# Designing a minibinder against a Vibrio type III chaperone

Target, a type III chaperone from Vibrio: MANGFITSLLTDFASRCQLEPLVFDEDDCCHLLVEQNTAITIRAQEDRVTLIGLISGNKPSADILHQHMKDALTQGSPAVCWEEETGYIGFIHLPQQLLTASFFDESFANFIEWLKSANTQEVTNKTTEVPETNTTHFSTLRV

Starting minibinder: MRRRFIADFDLDDTDPVRHAVYLDDIGGPPGSSDEARRARDELAANPELIAAVKEQFRRIRRLFRRRR

Backbone model:
């Protein structure tokens, strides 16, 4: 169950967006579609809010997951994971001690843009899973 | 920044889209109520998108229900 601070964070966010009051459902989630193309779940936890979205596509390669982990470490970008029945998940935890209205609004906007980028990003999946250079590369003719 | 349409979903309702608004930025001035109504109507006219979005949210809901 969301605490009073996190509940107020959501209703204040809705007020700033001139939405009717938003509430967390029985699973502590609020599900929003942004721009008819970006589905975001806001989830309340005891000491934080988590922004969650799904990244389209097949199971990511280990190299893709590793790159996201390095980006999270070095740049504070969202984390990713693969969960078999859910799919390819992107998420970021927003600790309650950092949650001002402006921090939440900026974090929400940044997560939308990150998720869009993750859905369109060229990845090295094909080169990771195929022997990369045996037929074409550097000085050899092939695609 | 471009206006942002936001729609709230109730996963247990046969009409899942609850309300919508356009924003230029989060926290910026809202679009008119007529724009929000038109955007909601355009979304409601796209049942394939609604079904796909609902399924995505239901996957997330099932994830947390499985872990509890």
């Amino acid at each position: 169950m969301a605490n009073g601070f996190i509940t107020s964070l959501l209703t204040d966010f809705a007020s700033r967006c001139q939405l009717e009051p938003l509430v967390f459902d029985e699973d502590d989630c609020c599900h929003l579609l942004v721009e008819q193309n970006t589905a975001i779940t806001i989830r309340a936890q005891e000491d934080r809010v988590t922004l969650i979205g799904l990244i389209s596509g097949n199971k990511p390669s280990a190299d893709i997951l590793h790159q996201h982990m390095k980006d999270a470490l070095t740049q504070g970008s969202p984390a990713v994971c693969w969960e078999e029945e859910t799919g390819y998940i992107g998420f970021i935890h927003l600790p309650q001690q950092l949650l001002t209205a402006s921090f939440f609004d900026e974090s929400f906007a940044n997560f939308i843009e990150w998720l869009k980028s993750a859905n369109t990003q060229e990845v090295t999946n094909k080169t990771t899973e195929v022997p990369e250079t045996n037929t074409t590369h550097f000085s050899t003719l092939r695609v | 920044m471009r206006r942002r349409f936001i729609a709230d979903f109730d996963l247990d309702d046969t009409d899942p889209v609850r309300h919508a608004v356009y924003l230029d930025d989060i926290g910026g001035p809202p679009g008119s109520s007529d724009e929000a109504r038109r955007a909601r109507d355009e979304l409601a006219a796209n049942p394939e998108l609604i079904a796909a979005v609902k399924e995505q949210f239901r996957r997330i809901r099932r994830l947390f229900r499985r872990r509890r």

Every structure and binding outcome here is computed, and none has been measured.

## F9V and Y22F

With F9V and Y22F, predicted affinity is about unchanged. The binder's Val9 keeps the backbone hydrogen bond to target His31 but loses Phe9's packing against target Leu33. Binder Phe22 gains a contact with target Cys17, so the two effects may offset each other. The starting sequence remains the working design.

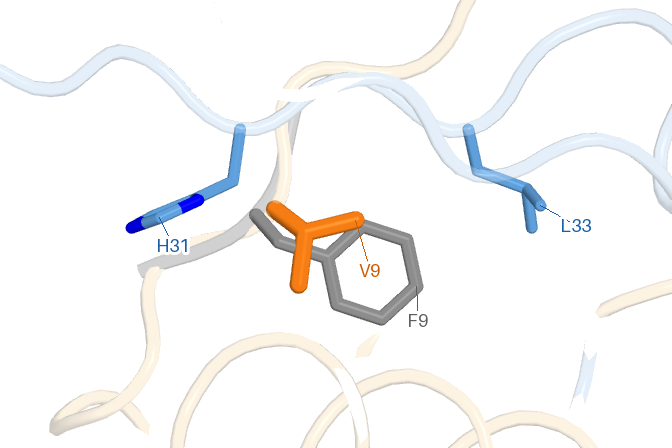
F9V near target His31 and Leu33, with the old side chain gray, the new one orange and target residues blue. Only one of the repeated predictions is pictured each time, with dashes for its possible hydrogen bonds; a bond that most other predictions lack is treated as absent in the text.

## N46P

Modeling suggests that N46P costs affinity, and it is dropped. Neither residue at this binder loop position touches the target steadily. Elsewhere, binder Ile26 and Pro30 lose contact with target Asp105 and Gln18, respectively, perhaps because proline's restricted backbone shifts the fold.

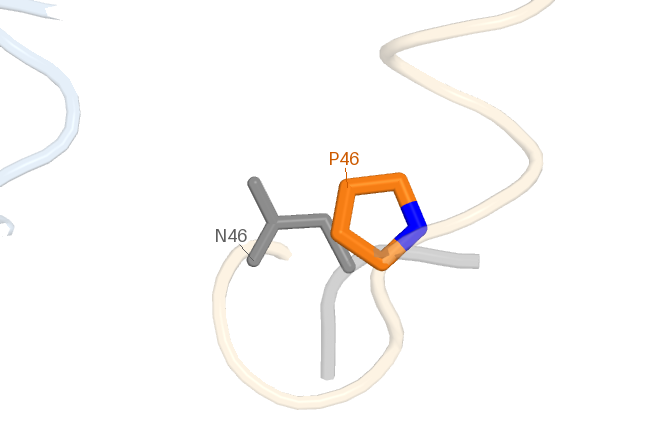
N46P, with no target residue close enough to draw.

## A20V and E42M

The design with A20V and E42M is predicted to bind about as strongly as the working design, which stays. Binder position 20 only grazes target Leu19 either way. The binder's Met42 now rests against target Gln36 and its Asp8 against target Leu32, but its Leu43 leaves target Leu33.

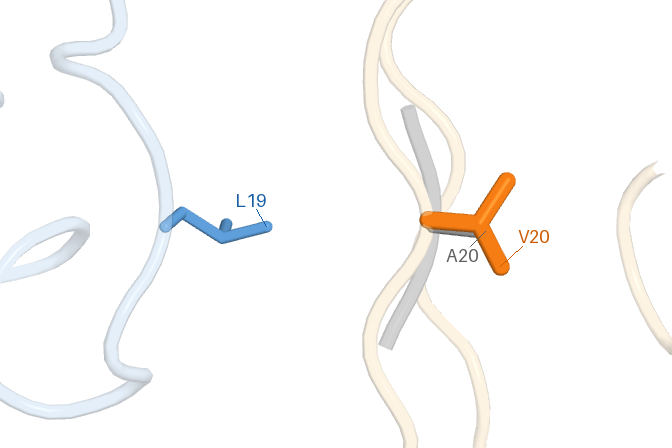
A20V beside target Leu19.

## Q56I and R68Q

The Q56I and R68Q variant is expected to bind about equally well, so neither edit is kept. The binder's hydrophobic Ile56 reaches target Ala39 as well as Leu54, while binder Val21 loses target Cys17. Binder position 68 has no steady contact before or after.

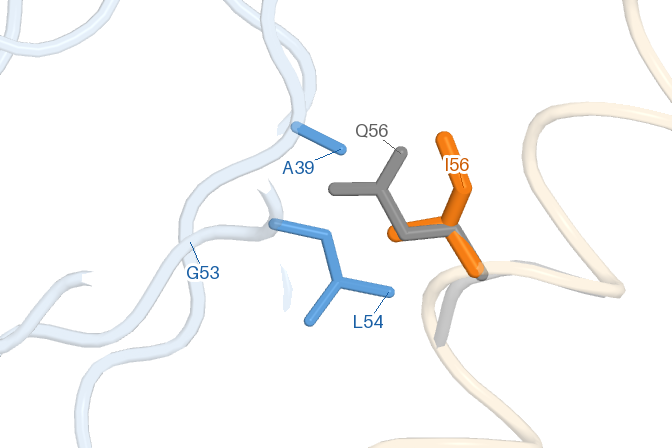
Q56I with target Ala39, Gly53 and Leu54.

## D24P

For D24P, computed affinity stays level. This binder loop position makes no lasting target contact as aspartate or proline, and it appears to tolerate the stiffer backbone. The working design is unchanged.

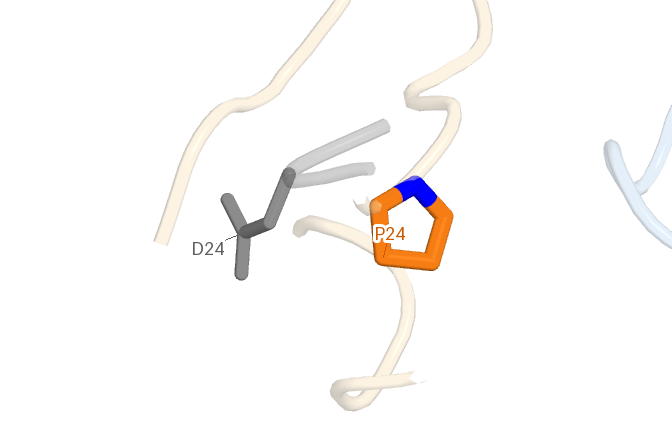
D24P, with no target residue within drawing range.

## V17A and A20V

If V17A and A20V are made, predicted binding is comparable, and neither is adopted. Binder position 17 stays off the interface, and binder Val20 gives up only a glancing touch on target Leu19.

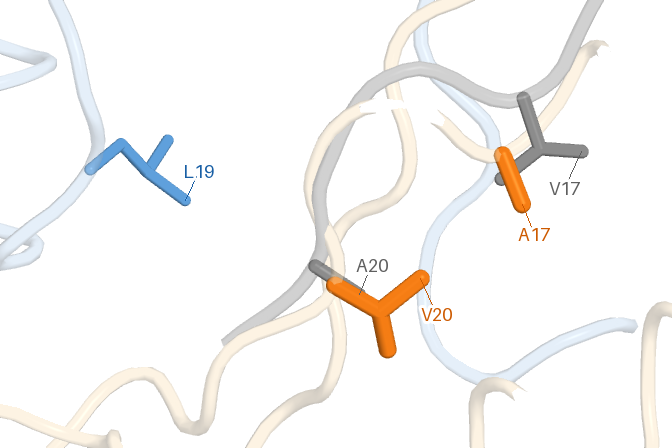
V17A and A20V, shown with target Leu19.

## I26L

I26L leaves predicted affinity much as it was. The binder's Ile26 lies against Phe13, Asp105 and Phe108 on the target's helices, whereas Leu26 holds no steady contact. The contacts do not explain why this loss costs so little. Ile26 stays.

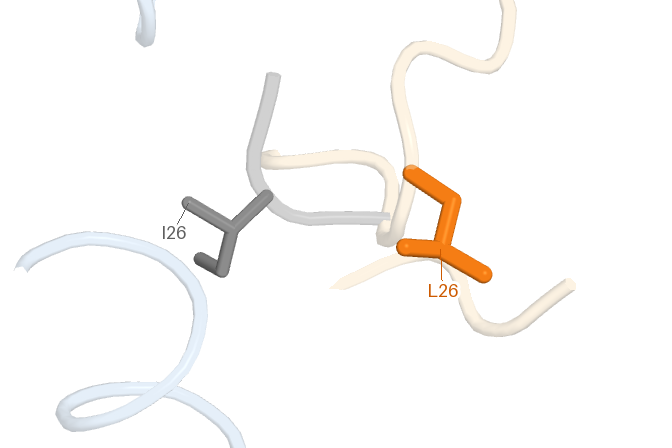
I26L, with the old binder laid onto the new pose and no target residue near enough to draw.

## R61Q and R66E

Modeling suggests that the binder retains its affinity with R61Q and R66E. Binder Gln61 only brushes target Asp27, where Arg61 packed. Binder Glu66 loses the arginine's salt bridges to target Glu83 and Glu85 and its hydrogen bond to target Thr86. Those interactions may be worth little because water competes for them. Neither edit is carried forward.

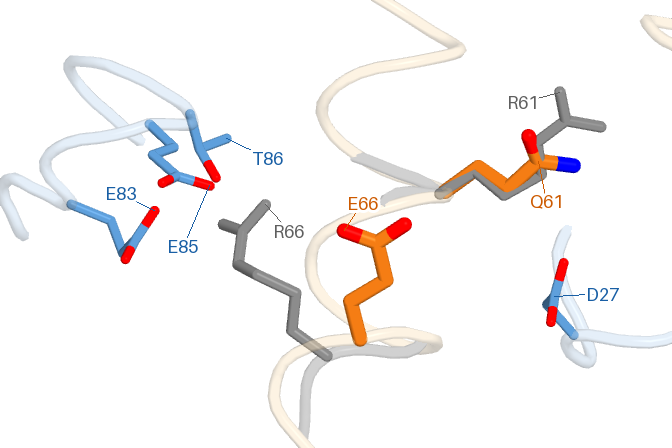
R61Q and R66E with target Asp27, Glu83, Glu85 and Thr86.

## H19Q

The H19Q design is predicted to bind more strongly than the working design and replaces it. Like histidine, the binder's Gln19 packs against target Leu19 and Glu20, but its flexible amide also hydrogen bonds to that glutamate's backbone. This bond plausibly anchors the binder's second strand. Elsewhere, binder Asp8 gains target Leu32, while binder Ile6 and Val21 lose target Val34 and Cys17, respectively.

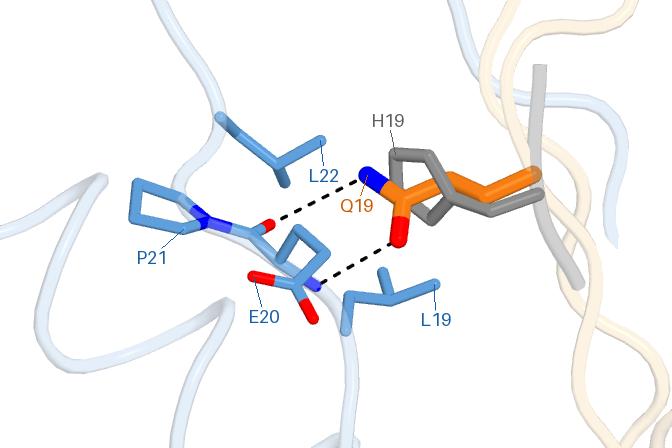
H19Q alongside target Leu19, Glu20, Pro21 and Leu22.

## R4Y

The R4Y variant binds the target better in the model and becomes the working design. The binder trades Arg4's salt bridge with target Glu35 for a tyrosine that packs on target Ile112 and hydrogen bonds to target Glu113. A ring tipped with a hydroxyl seems well suited to this mixed hydrophobic and acidic patch. Binder Phe9 also gains packing on target His31, and binder Ile26 on target Phe108 and Ala109.

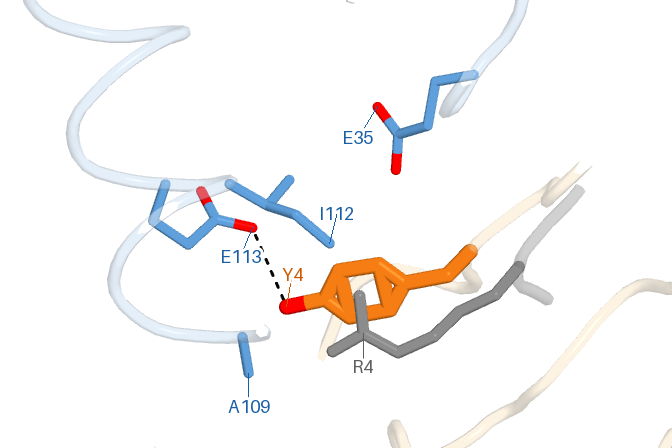
R4Y with target Glu35, Ala109, Ile112 and Glu113.

## F57Y and F64L

With F57Y and F64L, predicted affinity falls, and both are discarded. The binder's Tyr57 hydrogen bonds to the backbone of target Leu32 but no longer packs against that residue or target Ile40. Binder Leu64 keeps target Arg43 and Ile52 with a smaller side chain. A polar hydroxyl in a snug site or the loss of an aromatic ring could be responsible, and the pair cannot separate them.

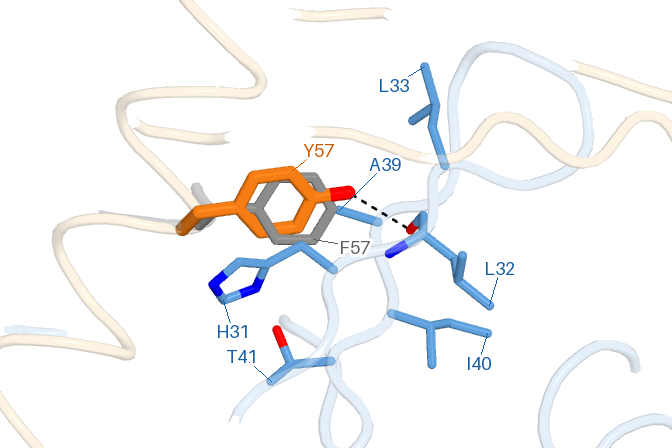
F57Y among target His31, Leu32, Leu33, Ala39, Ile40 and Thr41.

## F9L

If F9L is made, binding is predicted to be poorer, so the binder keeps Phe9. Leucine only skims target His31 and Leu33, and the backbone hydrogen bond to His31 disappears. Valine, which favors strands, kept that bond in the earlier paired edit, suggesting that strand pairing matters more here than ring packing. Binder Arg68 also comes near the like-charged target Arg43.

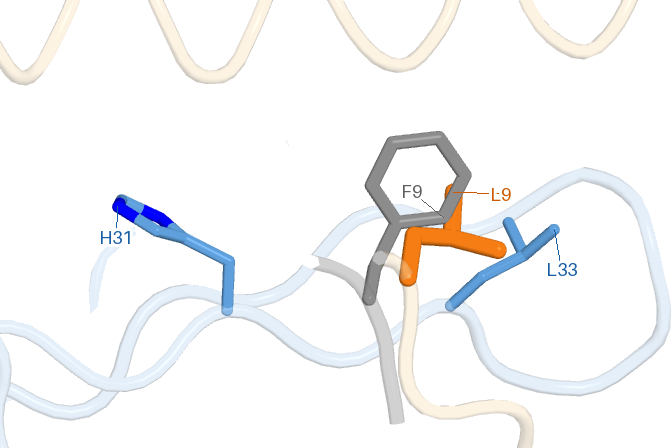
F9L next to target His31 and Leu33.

## P29Q and L49E

Together, P29Q and L49E lower predicted affinity and are left behind. The binder's Gln29 loses proline's faint contacts with target Arg16 and Gln18, while binder position 49 still only grazes target Gln36. These small changes explain little. A looser loop or added negative charge near an acidic target might contribute.

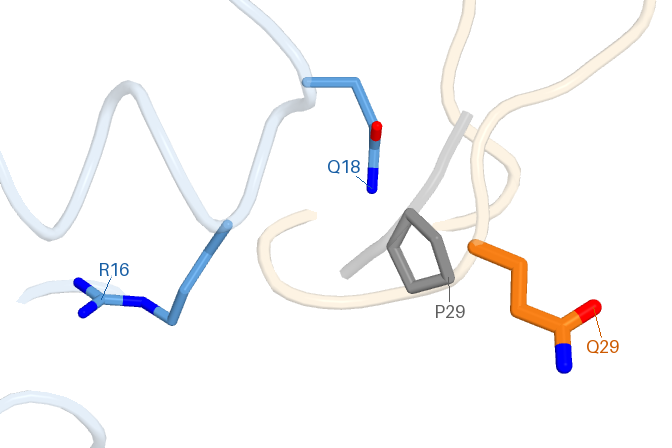
P29Q near target Arg16 and Gln18.

## I60L

Modeling suggests that affinity holds with I60L. The binder's Leu60 still covers target Ile52 and Leu54 but misses Thr41, and neighboring binder Phe57 loses target Leu32 and Ile40. Either aliphatic shape seems adequate on this sheet, and the working design keeps Ile60.

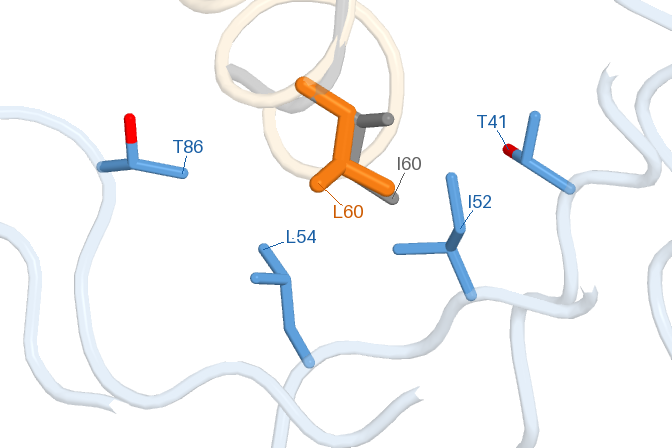
I60L with target Thr41, Ile52, Leu54 and Thr86.

## I6V

The I6V design is expected to bind as strongly as the working design and is not adopted. Binder Val6 still packs on target Leu32, so the missing carbon appears dispensable. The backbone of binder Gly27 gains a hydrogen bond to target Arg16, without evident benefit.

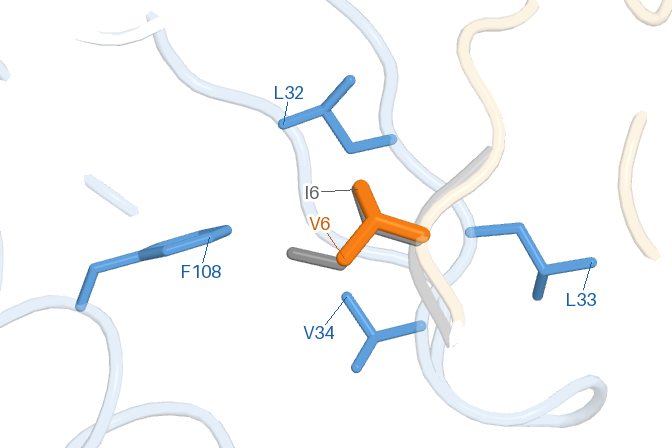
I6V with target Leu32, Leu33, Val34 and Phe108.

## Y22F and L49K

The Y22F and L49K variant is predicted to bind better, and both edits enter the working design. Where binder Leu49 hardly reached target Gln36, Lys49 packs against it and hydrogen bonds to its backbone and to target Asn37. Binder Arg2 also gains a salt bridge with target Glu113. Binder position 22 has no steady contact either way. The contacts point toward the lysine, a long hydrogen-bond donor beside a polar turn, but neither edit is tested alone.

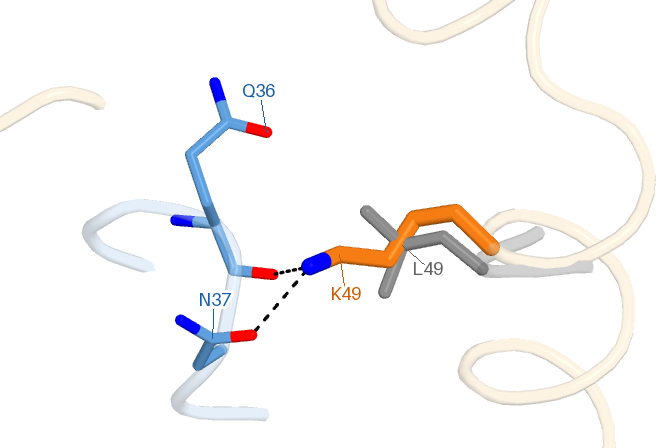
L49K beside target Gln36 and Asn37.

## L43S

For L43S, predicted affinity falls sharply, and the edit is rejected. The binder's Ser43 hydrogen bonds to target Gln36 but abandons Leu43's packing on target Leu33. An earlier design lost that contact without harm while keeping the leucine, so the large drop may also reflect weaker packing within the binder.

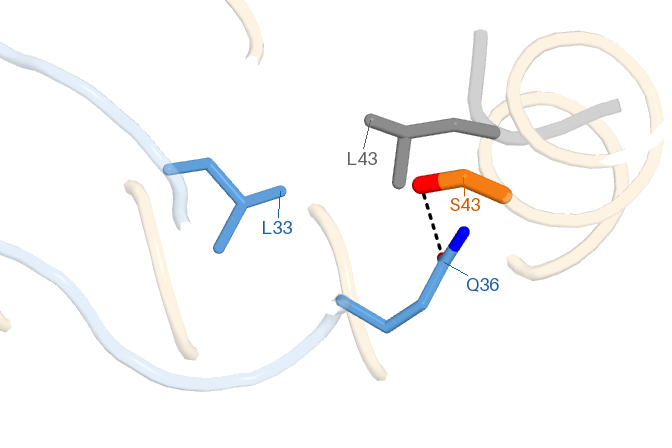
L43S with target Leu33 and Gln36.

## The resulting design

The best design carries R4Y, H19Q, Y22F and L49K. It is predicted to bind far better than the starting binder, and its interface is modeled with confidence.

Final sequence: MRRYFIADFDLDDTDPVRQAVFLDDIGGPPGSSDEARRARDELAANPEKIAAVKEQFRRIRRLFRRRR

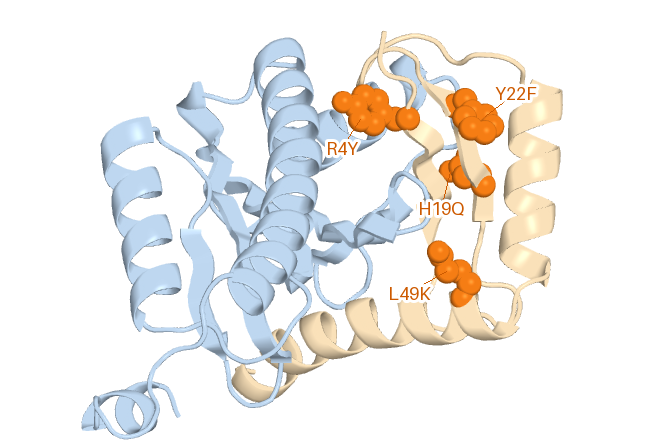
The whole final complex, with the target pale blue, the binder pale orange and side chains that differ from the start as orange spheres.

## What this target wants

The predictions favor a binder strand paired with the target's sheet, with binder Phe5, Ala7 and Phe9 making backbone hydrogen bonds to target Glu35, Leu33 and His31, respectively. They also favor hydrophobic cover for that sheet. Binder Leu43 and Val53 lie over target Leu33, binder Phe57 over target Leu32, Ala39 and Ile40, and binder Ile60 and Phe64 over target Ile52. Small aliphatic swaps are tolerated at binder positions 6 and 60.

Around this core, the predicted gains accompany side chains that both pack and hydrogen bond. These are the binder's Tyr4 at target Ile112 and Glu113, its Gln19 at the target Glu20 backbone and, less certainly, its Lys49 at target Gln36 and Asn37. The salt bridges of binder Arg66 appear expendable.

In the binder, the predictions argue most strongly against serine at 43, and also against leucine at 9 and proline at 46. They disfavor F57Y with F64L and P29Q with L49E as pairs, without showing which member is responsible.